# A minibinder against a bacterial zeta toxin family protein

The target is a bacterial zeta toxin family protein, or possibly one domain of it: MSDTSKTPPTVYVMAGCNGAGKTTFAKRYLPEFVTCRTFLNADLIAARLDPDNPEAQSVRAGRLFLQQIREQATERNDFAFETTLSGRTHYGMLSDLKSRGYRVCLHFLWLPNPEFAASRVANRVDQGGHDVPVADIHRRYFAGIRNLFGLYHSLLDAWWLYDSSETPPLLLARNDAGHLRVFEPQRFFSIRNQAELPHGR

The starting design is a 78-residue minibinder: MVKYDLEELRSLPEKEFEERYDEIMDELVAEYLKKVREEAGNPPSYGMDDGDYDSYNEFTKVFDEIENEKKEYKKKNR

Structure prediction before any mutation:
């Protein structure tokens, strides 16, 4: 029996562009920092439903993904999920969880350019992984980092930004309750400055 | 927009209720994913990463309403 009265429940958001290695990072490093037993991934749900044709299961996988998040929240369990952060879909859900006492923590895996991301996705496709059109990779690459700083940051109780082109991923900066610590200043401020420019569409 | 009648749903025998519930939920999610694809370009992710905030909020209000109907139905038929 766990004693949840001392520690608020936490949602962990694994964020980053396509090809950033979100699933691998979560499995390799998240247990080291956090005891989270539930890691939700709609692509894995689809593959479990129909390993030969997961794309045919996108509606059912989306439904189950949302139902599982709601179940975890009702039970006040820690849970995690993946996102490119390229849209605004999860803002409402995270805001609601926060208003209900959830702590919101985000790990963002950054790659140096969208061409790097496209090459990572191409290698994954060669190994039987899910394909993503290059134009979508480029759009999501820029949108995700812009949304981190321009939309989601106000919801986050803590966040970490990593350069995932290195092995292991290199921590660039972290923020905990508004206390920013920058470990790689040139890289971090270049990223943040780019994300804050008004021209990026 | 998915169309359904809550009083009709509530009145169904258990097997028909579960079948209709599954149809409504699948149509609702499919309609939302189609909207995401139109806004974000193709192919969309299996997740809902690219969607609009207002569209997501509208979708989840209905999604949660139908989930609540299933919970209430199961209470009455326990």
């Amino acid at each position: 029996m766990s004693d949840t009265s001392k520690t608020p429940p936490t949602v962990y958001v694994m964020a980053g562009c396509n090809g950033a290695g979100k699933t691998t990072f979560a499995k390799r490093y998240l247990p080291e920092f956090v005891t989270c037993r539930t890691f939700l991934n709609a692509d894995l749900i689809a593959a479990r439903l129909d390993p030969d044709n997961p794309e045919a299961q996108s509606v059912r996988a989306g439904r189950l993904f949302l139902q599982q998040i709601r179940e975890q929240a009702t039970e006040r369990n820690d849970f995690a999920f993946e996102t490119t952060l390229s849209g605004r879909t999860h803002y409402g859900m995270l805001s609601d969880l926060k208003s209900r006492g959830y702590r919101v923590c985000l790990h963002f895996l950054w790659l140096p350019n969208p061409e790097f991301a496209a090459s990572r996705v191409a290698n994954r496709v060669d190994q039987g992984g899910h394909d993503v059109p290059v134009a979508d990779i480029h759009r999501r690459y820029f949108a995700g980092i812009r949304n981190l700083f321009g939309l989601y940051h106000s919801l986050l109780d803590a966040w970490w930004l990593y350069d995932s082109s290195e092995t292991p991923p290199l921590l660039l900066a972290r923020n905990d309750a508004g206390h920013l610590r920058v470990f790689e200043p040139q890289r971090f401020f270049s990223i943040r400055n780019q994300a804050e420019l008004p021209h990026g569409r | 927009m998915v169309k359904y009648d809550l009083e009709e749903l509530r009145s169904l025998p258990e097997k028909e209720f579960e079948e209709r519930y599954d149809e409504i939920m699948d149509e609702l999610v499919a309609e939302y994913l189609k909207k995401v694809r139109e806004e974000a370009g193709n192919p969309p992710s299996y997740g809902m990463d690219d969607g609009d905030y207002d569209s997501y909020n509208e979708f989840t209000k209905v999604f949660d309403e139908i989930e609540n109907e299933k919970k209430e139905y199961k209470k009455k038929n326990r």

The site has two main parts. One is a target helix presenting S58, V59, G62, R63, L66, Q67 and R70, which the binder's helices 2 and 3 lie against. The other is a largely polar region formed by the target's loop from T84 to T89 and the nearby R139 and R140. The binder reaches it mainly with the loop connecting those two helices.

All structures and effects described here come from computation, and none from experiment. Each candidate carries one or more substitutions in the binder and is compared with the parent sequence, meaning the best design up to that point.

## Helix 2 and the connecting loop

We begin with A30L. In helix 2 of the binder, the small side chain of A30 rests against the target's V59. The substitution is predicted to be strongly deleterious, and the model finds no reliable bound arrangement. A branched leucine may fit poorly so close to the valine, although there are no new contacts with which to check this.

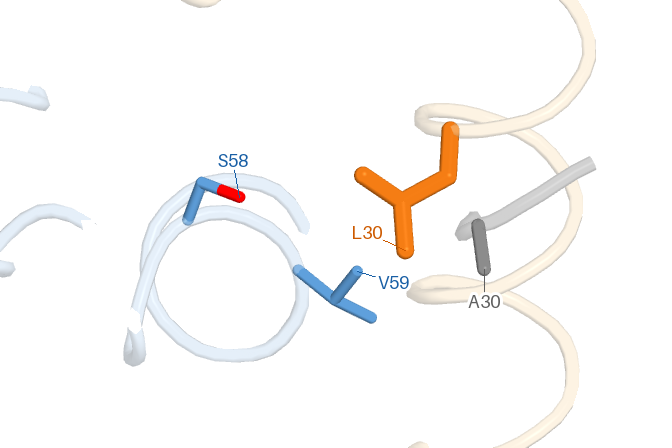
A30L overlaid on the parent's pose near target S58 and V59, with the old side chain gray, the new one orange and target residues blue. These views use one predicted model apiece and draw its polar contacts as dashes; a bond that most other predictions lack is treated as absent in the text.

The next candidate is S45N/N57R. The binder's S45, in the loop, only grazes target R140, and N57, in helix 3, only grazes target G92. By the model, this candidate is much less likely to bind. It has no dependable pose, and the loss of such marginal contacts does not explain why. Neither substitution can be blamed individually.

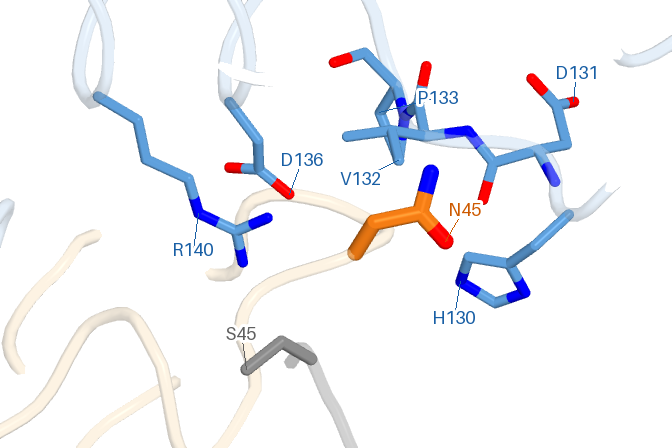
S45N overlaid on the parent's pose, with target residues H130 to P133, D136 and R140.

S45N/M48L pairs the same asparagine with another loop substitution. M48 packs against the target's G62, L66 and T89, and its backbone hydrogen-bonds to T89. The pair is predicted to be beneficial and becomes the parent sequence.

L48 keeps the methionine's contacts and adds target F65, while the backbone of N45 bonds to R140. Elsewhere, binder D49 gains a hydrogen bond to target H90, and binder Y46 loses some packing. Leucine is nonpolar and less flexible than methionine, so it plausibly suits this hydrophobic patch, but its contribution is not isolated.

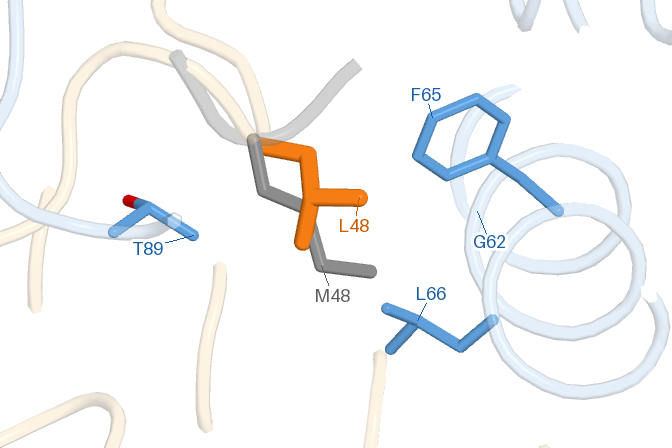
M48L among the target's G62, F65, L66 and T89.

## Helix 3 and its neighbours

A40L/Y53E/N57R changes the end of helix 2 and two positions in helix 3. In the current parent, A40 and N57 have no persistent contact with the target, and Y53 just brushes target R88. This candidate is more likely to bind, by the model, and all three substitutions are carried forward.

The pose shifts, and E53 packs against R88 and forms a salt bridge with it. L40 lightly touches target D136, R139 and R140, while R57 makes no lasting contact. The new charge pair is the most obvious explanation, though the three changes act together. Notice that S45N and N57R now coexist in the parent, so their earlier effect evidently depends on context.

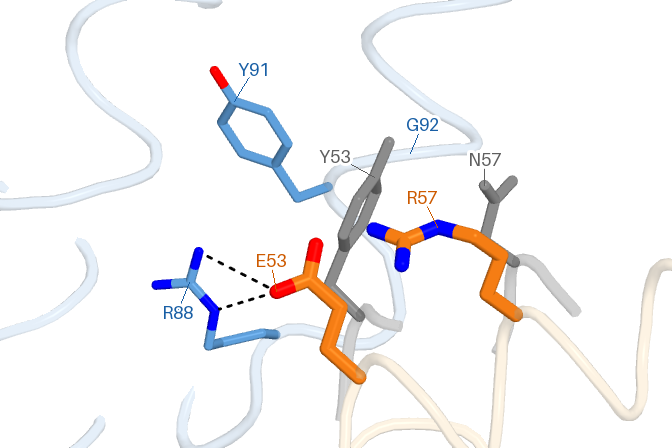
Y53E and N57R, shown with target R88, Y91 and G92.

N68K lies further along helix 3, where the asparagine has no stable contact with the target. The prediction is deleterious, so the parent stays. K68 makes no stable contact either, but the binder's loop loses the contacts of P44 with target R140 and of N45 with target A42, while others appear. Added positive charge might be unfavorable near an arginine-rich site, but the contacts give no direct explanation.

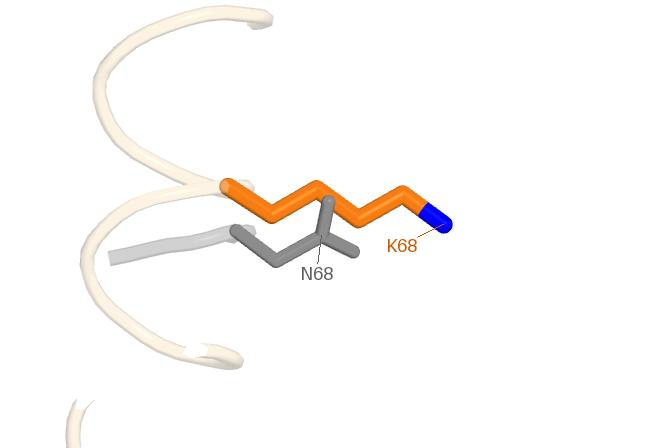
N68K, with no target residue near enough to be drawn.

## Around the target's V59, R63 and Q67

M25W/E67S alters both binder helices. M25 lies against target R63, and E67 packs against and hydrogen-bonds to target Q67. The model rates this candidate much less likely to bind and cannot place it with confidence. Tryptophan may be too bulky beside R63, and serine may be too short to reach Q67. Either could account for the result.

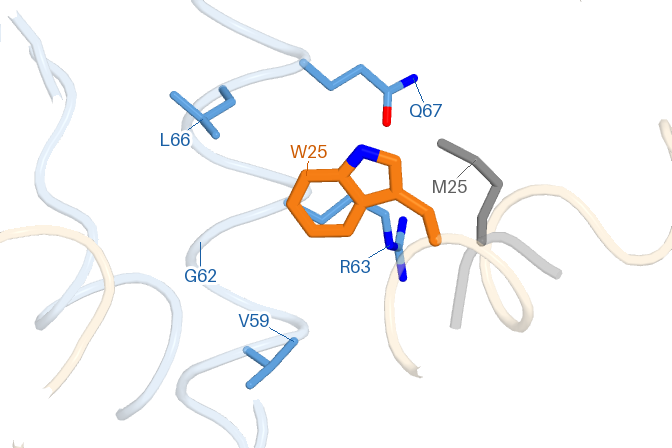
M25W beside the target's V59, G62, R63, L66 and Q67.

A30E returns to the alanine that rests on target V59. This substitution is predicted to be neutral and is not kept. E30 still packs against V59, so size alone cannot explain the result with leucine. Glutamate is unbranched near the backbone and may be able to lay its methylene groups on the valine while turning its charge toward solvent.

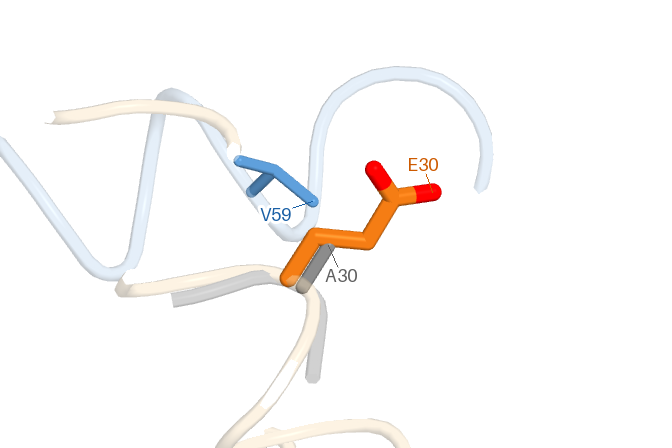
A30E next to target V59.

Y21L replaces a helix 2 tyrosine that hydrogen-bonds to target Q67. The candidate is less likely to bind, by the model. L21 has no regular contact with the target, and added packing by binder D22 and L33 does not make up for it. Leucine is shorter and has no hydroxyl, so the lost bond to Q67 is the probable cause.

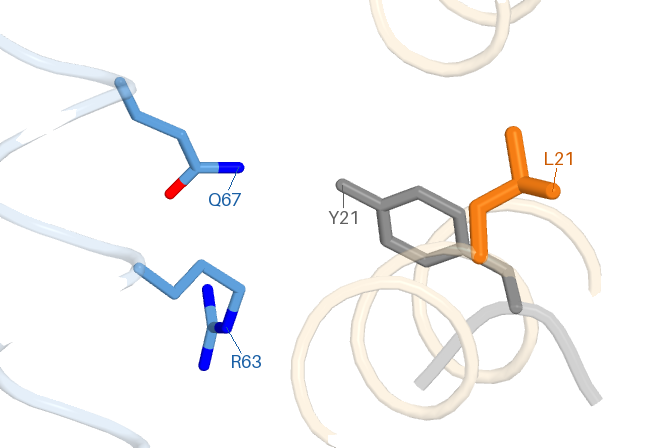
Y21L with the target's R63 and Q67.

## The entry to the connecting loop

In D26E/G41A/N45Y, the first position is in helix 2, where D26 packs against target V59 and forms a salt bridge with R63. In the loop, G41 grazes target D136, while N45 packs against target A42 and hydrogen-bonds to the backbone of A42, D43 and E82. The combination is predicted to be strongly deleterious.

E26 keeps the salt bridge but leaves V59, and A41 has no steady partner. Y45 lies in a different place, against target H130 to P133 and D136, and binder Y46 loses its packing on target A42 and A46. The loop appears to be rearranged, and the tyrosine's extensive new contacts do not translate into a better prediction.

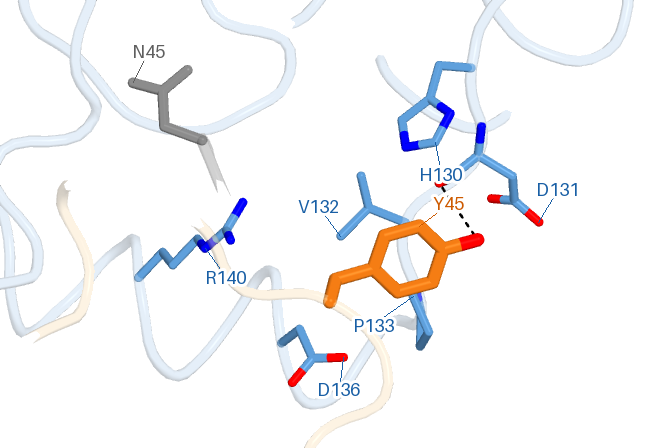
N45Y, with the parent overlaid on the new pose, near target H130 to P133, D136 and R140.

G41A is then tested alone, replacing the glycine that faintly touches target D136. By the model, binding becomes much less likely. A41 makes no persistent contact and the pose shifts. Binder E39 and D52 gain salt bridges to target R88, but P44 leaves R140 and N45 loses its bond to A42. Glycine can adopt backbone angles that other residues disfavor, and the turn out of helix 2 may need them. This substitution could by itself explain the previous result.

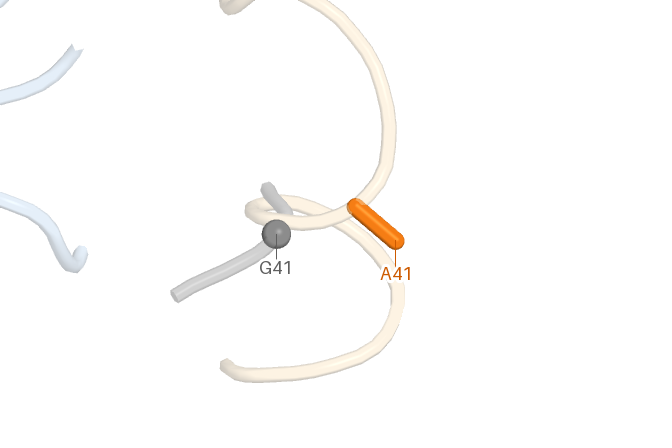
G41A, with the parent overlaid on the new pose and no target residue within drawing range.

G41I/P44S changes that glycine together with P44, which packs against target R140. A strongly deleterious effect is predicted. The binder takes a different pose, in which neither new residue holds a contact. This fits a need for glycine at position 41, and so reveals little about serine at 44.

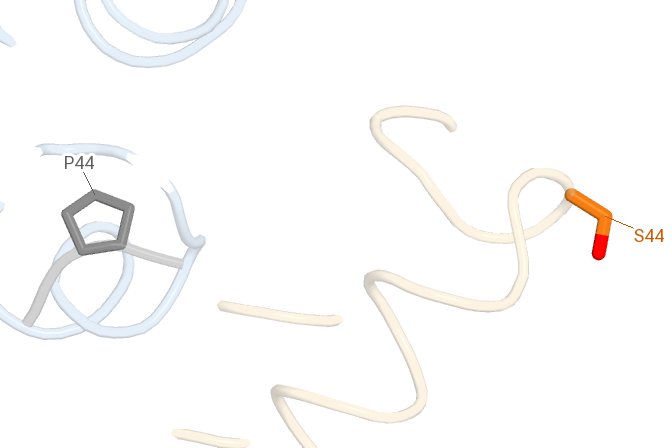
P44S, with the parent overlaid on the new pose and no target residue close enough to show.

P44E changes only the proline lying against R140. The model predicts a beneficial effect, and this candidate becomes the parent sequence. E44 hydrogen-bonds to target T84 and S86 and to the backbone of T84, and also packs against that threonine. Binder N42 gains contacts with target P133, D136 and R140, although a few contacts elsewhere are lost. A carboxylate can accept hydrogen bonds from hydroxyls and backbone amides, which proline's ring cannot, and this probably anchors the loop better.

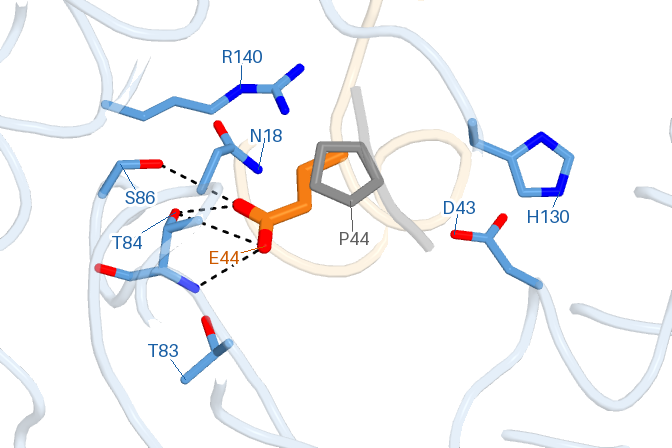
P44E among target residues including T83, T84, S86 and R140.

## Aromatic and charged side chains across the interface

Y56L concerns a helix 3 tyrosine that packs against target T89. This candidate is much less likely to bind, by the model, and yields no trustworthy pose. The broad, flat ring may cover T89 or support the neighbouring binder loop in a way that leucine cannot.

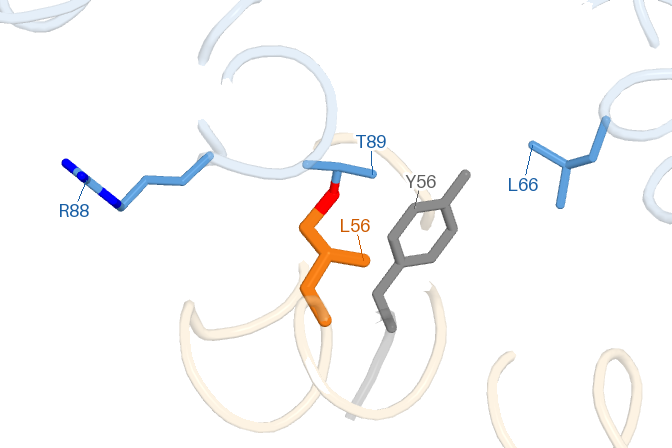
Y56L near the target's L66, R88 and T89.

Y46F removes the hydroxyl from a loop tyrosine that lies against target A42, D43, A46 and S58. The predicted effect is neutral, and the parent keeps its tyrosine. F46 retains all of that packing and also reaches target E55. The ring therefore seems to do the work here, with little help from the hydroxyl.

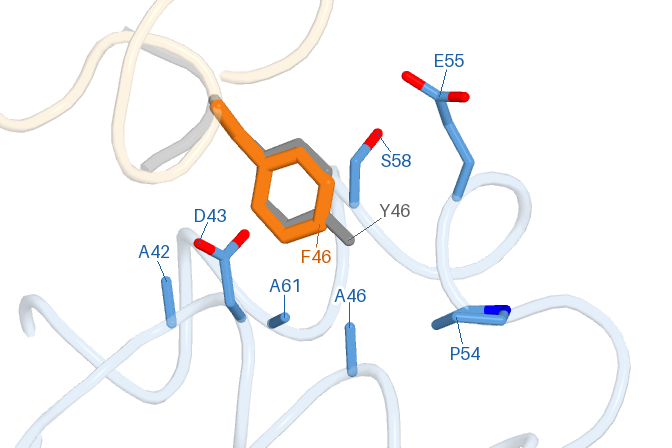
Y46F surrounded by target residues including A42, D43, A46, E55 and S58.

E44Y/F63H/D64E spans the loop and helix 3. E44 bonds to target T84 and S86, F63 packs against target R63, L66, Q67 and R70, and D64 forms a salt bridge with R70. Together, the substitutions are predicted to be strongly deleterious.

The pose shifts. E64 preserves the salt bridge, but H63 only grazes L66, and Y44 merely brushes target E55, P133 and D136. Binder N42 also loses its contacts. Giving up both the loop's hydrogen bonds and the phenylalanine's packing probably explains the result, in unknown proportions.

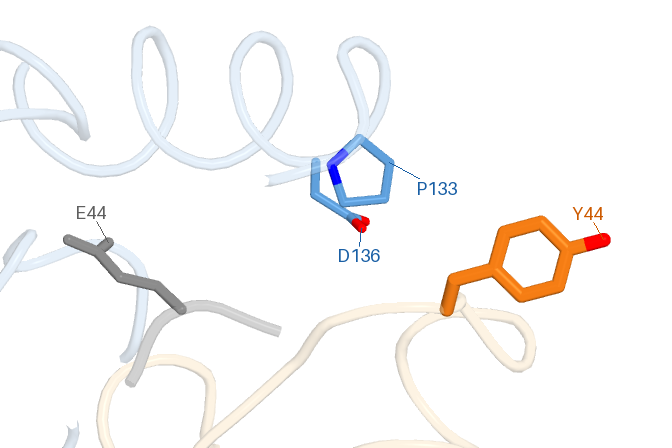
E44Y, with the parent overlaid on the new pose, near target P133 and D136.

V29A/L33F/F59L redistributes nonpolar bulk in the binder's helices. V29 packs against target V59, G62 and R63, L33 against S58, and F59 against L66. By the model, the candidate is about as likely to bind as its parent, and it is not carried forward.

In a shifted pose, A29 touches only R63, F33 takes over V59 and G62, and L59 scarcely reaches L66. The larger residue at 33 may compensate for the smaller one at 29.

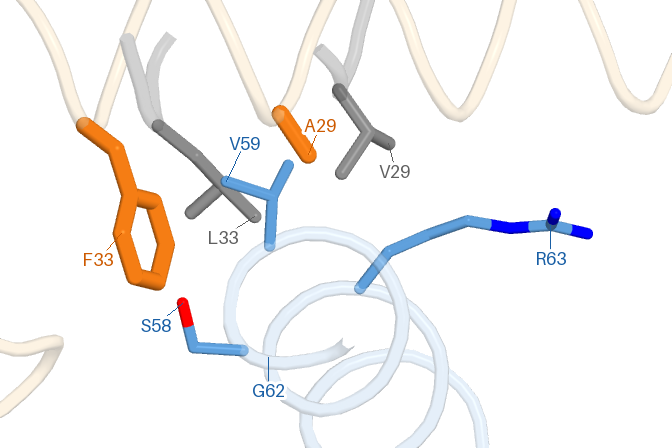
V29A and L33F against the target's S58, V59, G62 and R63.

E53K reverses the charge of the helix 3 glutamate that packs against and pairs with target R88. The model predicts a strongly deleterious effect. K53 lies against target S95 instead, the pose shifts, and binder N42 loses P133 and D136. An attraction has presumably become a repulsion, which supports a role for the salt bridge without proving that it caused the earlier gain.

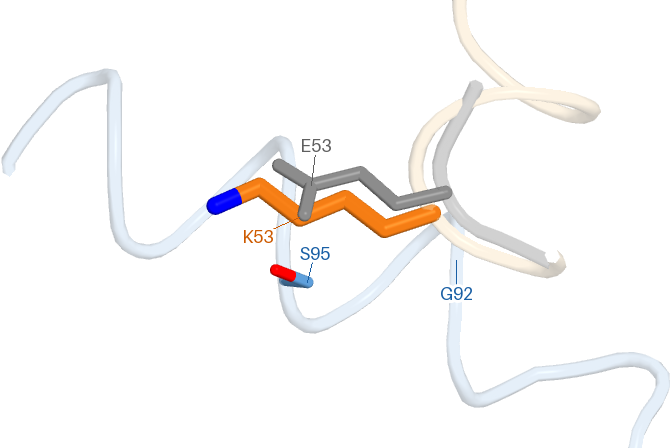
E53K, with the parent overlaid on the new pose, near target G92 and S95.

## What this target wants from a binder

The best design carries A40L/P44E/S45N/M48L/Y53E/N57R. By the model, it is much more likely to bind than the starting design, and its interface is predicted with confidence.

Its sequence is: MVKYDLEELRSLPEKEFEERYDEIMDELVAEYLKKVREELGNPENYGLDDGDEDSYREFTKVFDEIENEKKEYKKKNR

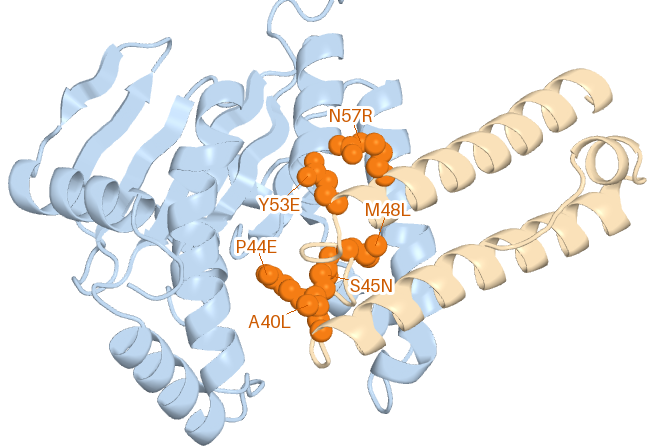
The final complex, with the target pale blue, the binder pale orange and side chains that differ from the start as orange spheres.

The predictions favor acidic binder residues facing the target's arginines: D22 and D26 at R63, D50 at R139, E53 at R88 and D64 at R70. Of these, only position 53 is tested alone. They also favor hydrogen-bonding side chains, notably binder E44 at target T84 and S86, and binder Y21, alongside E67, at target Q67.

For packing, the favored design places L48 against target F65 and L66, Y56 against T89 and F63 across the helix bearing L66. The support for L48 and F63 comes from combined substitutions. Binder position 46 accepts either tyrosine or phenylalanine, and positions 29 and 33 appear able to trade bulk. Glycine is favored at 41, probably for the shape of the loop.

The predictions argue against alanine or isoleucine at binder position 41, leucine at 21, 30 or 56, and lysine at 53 or 68.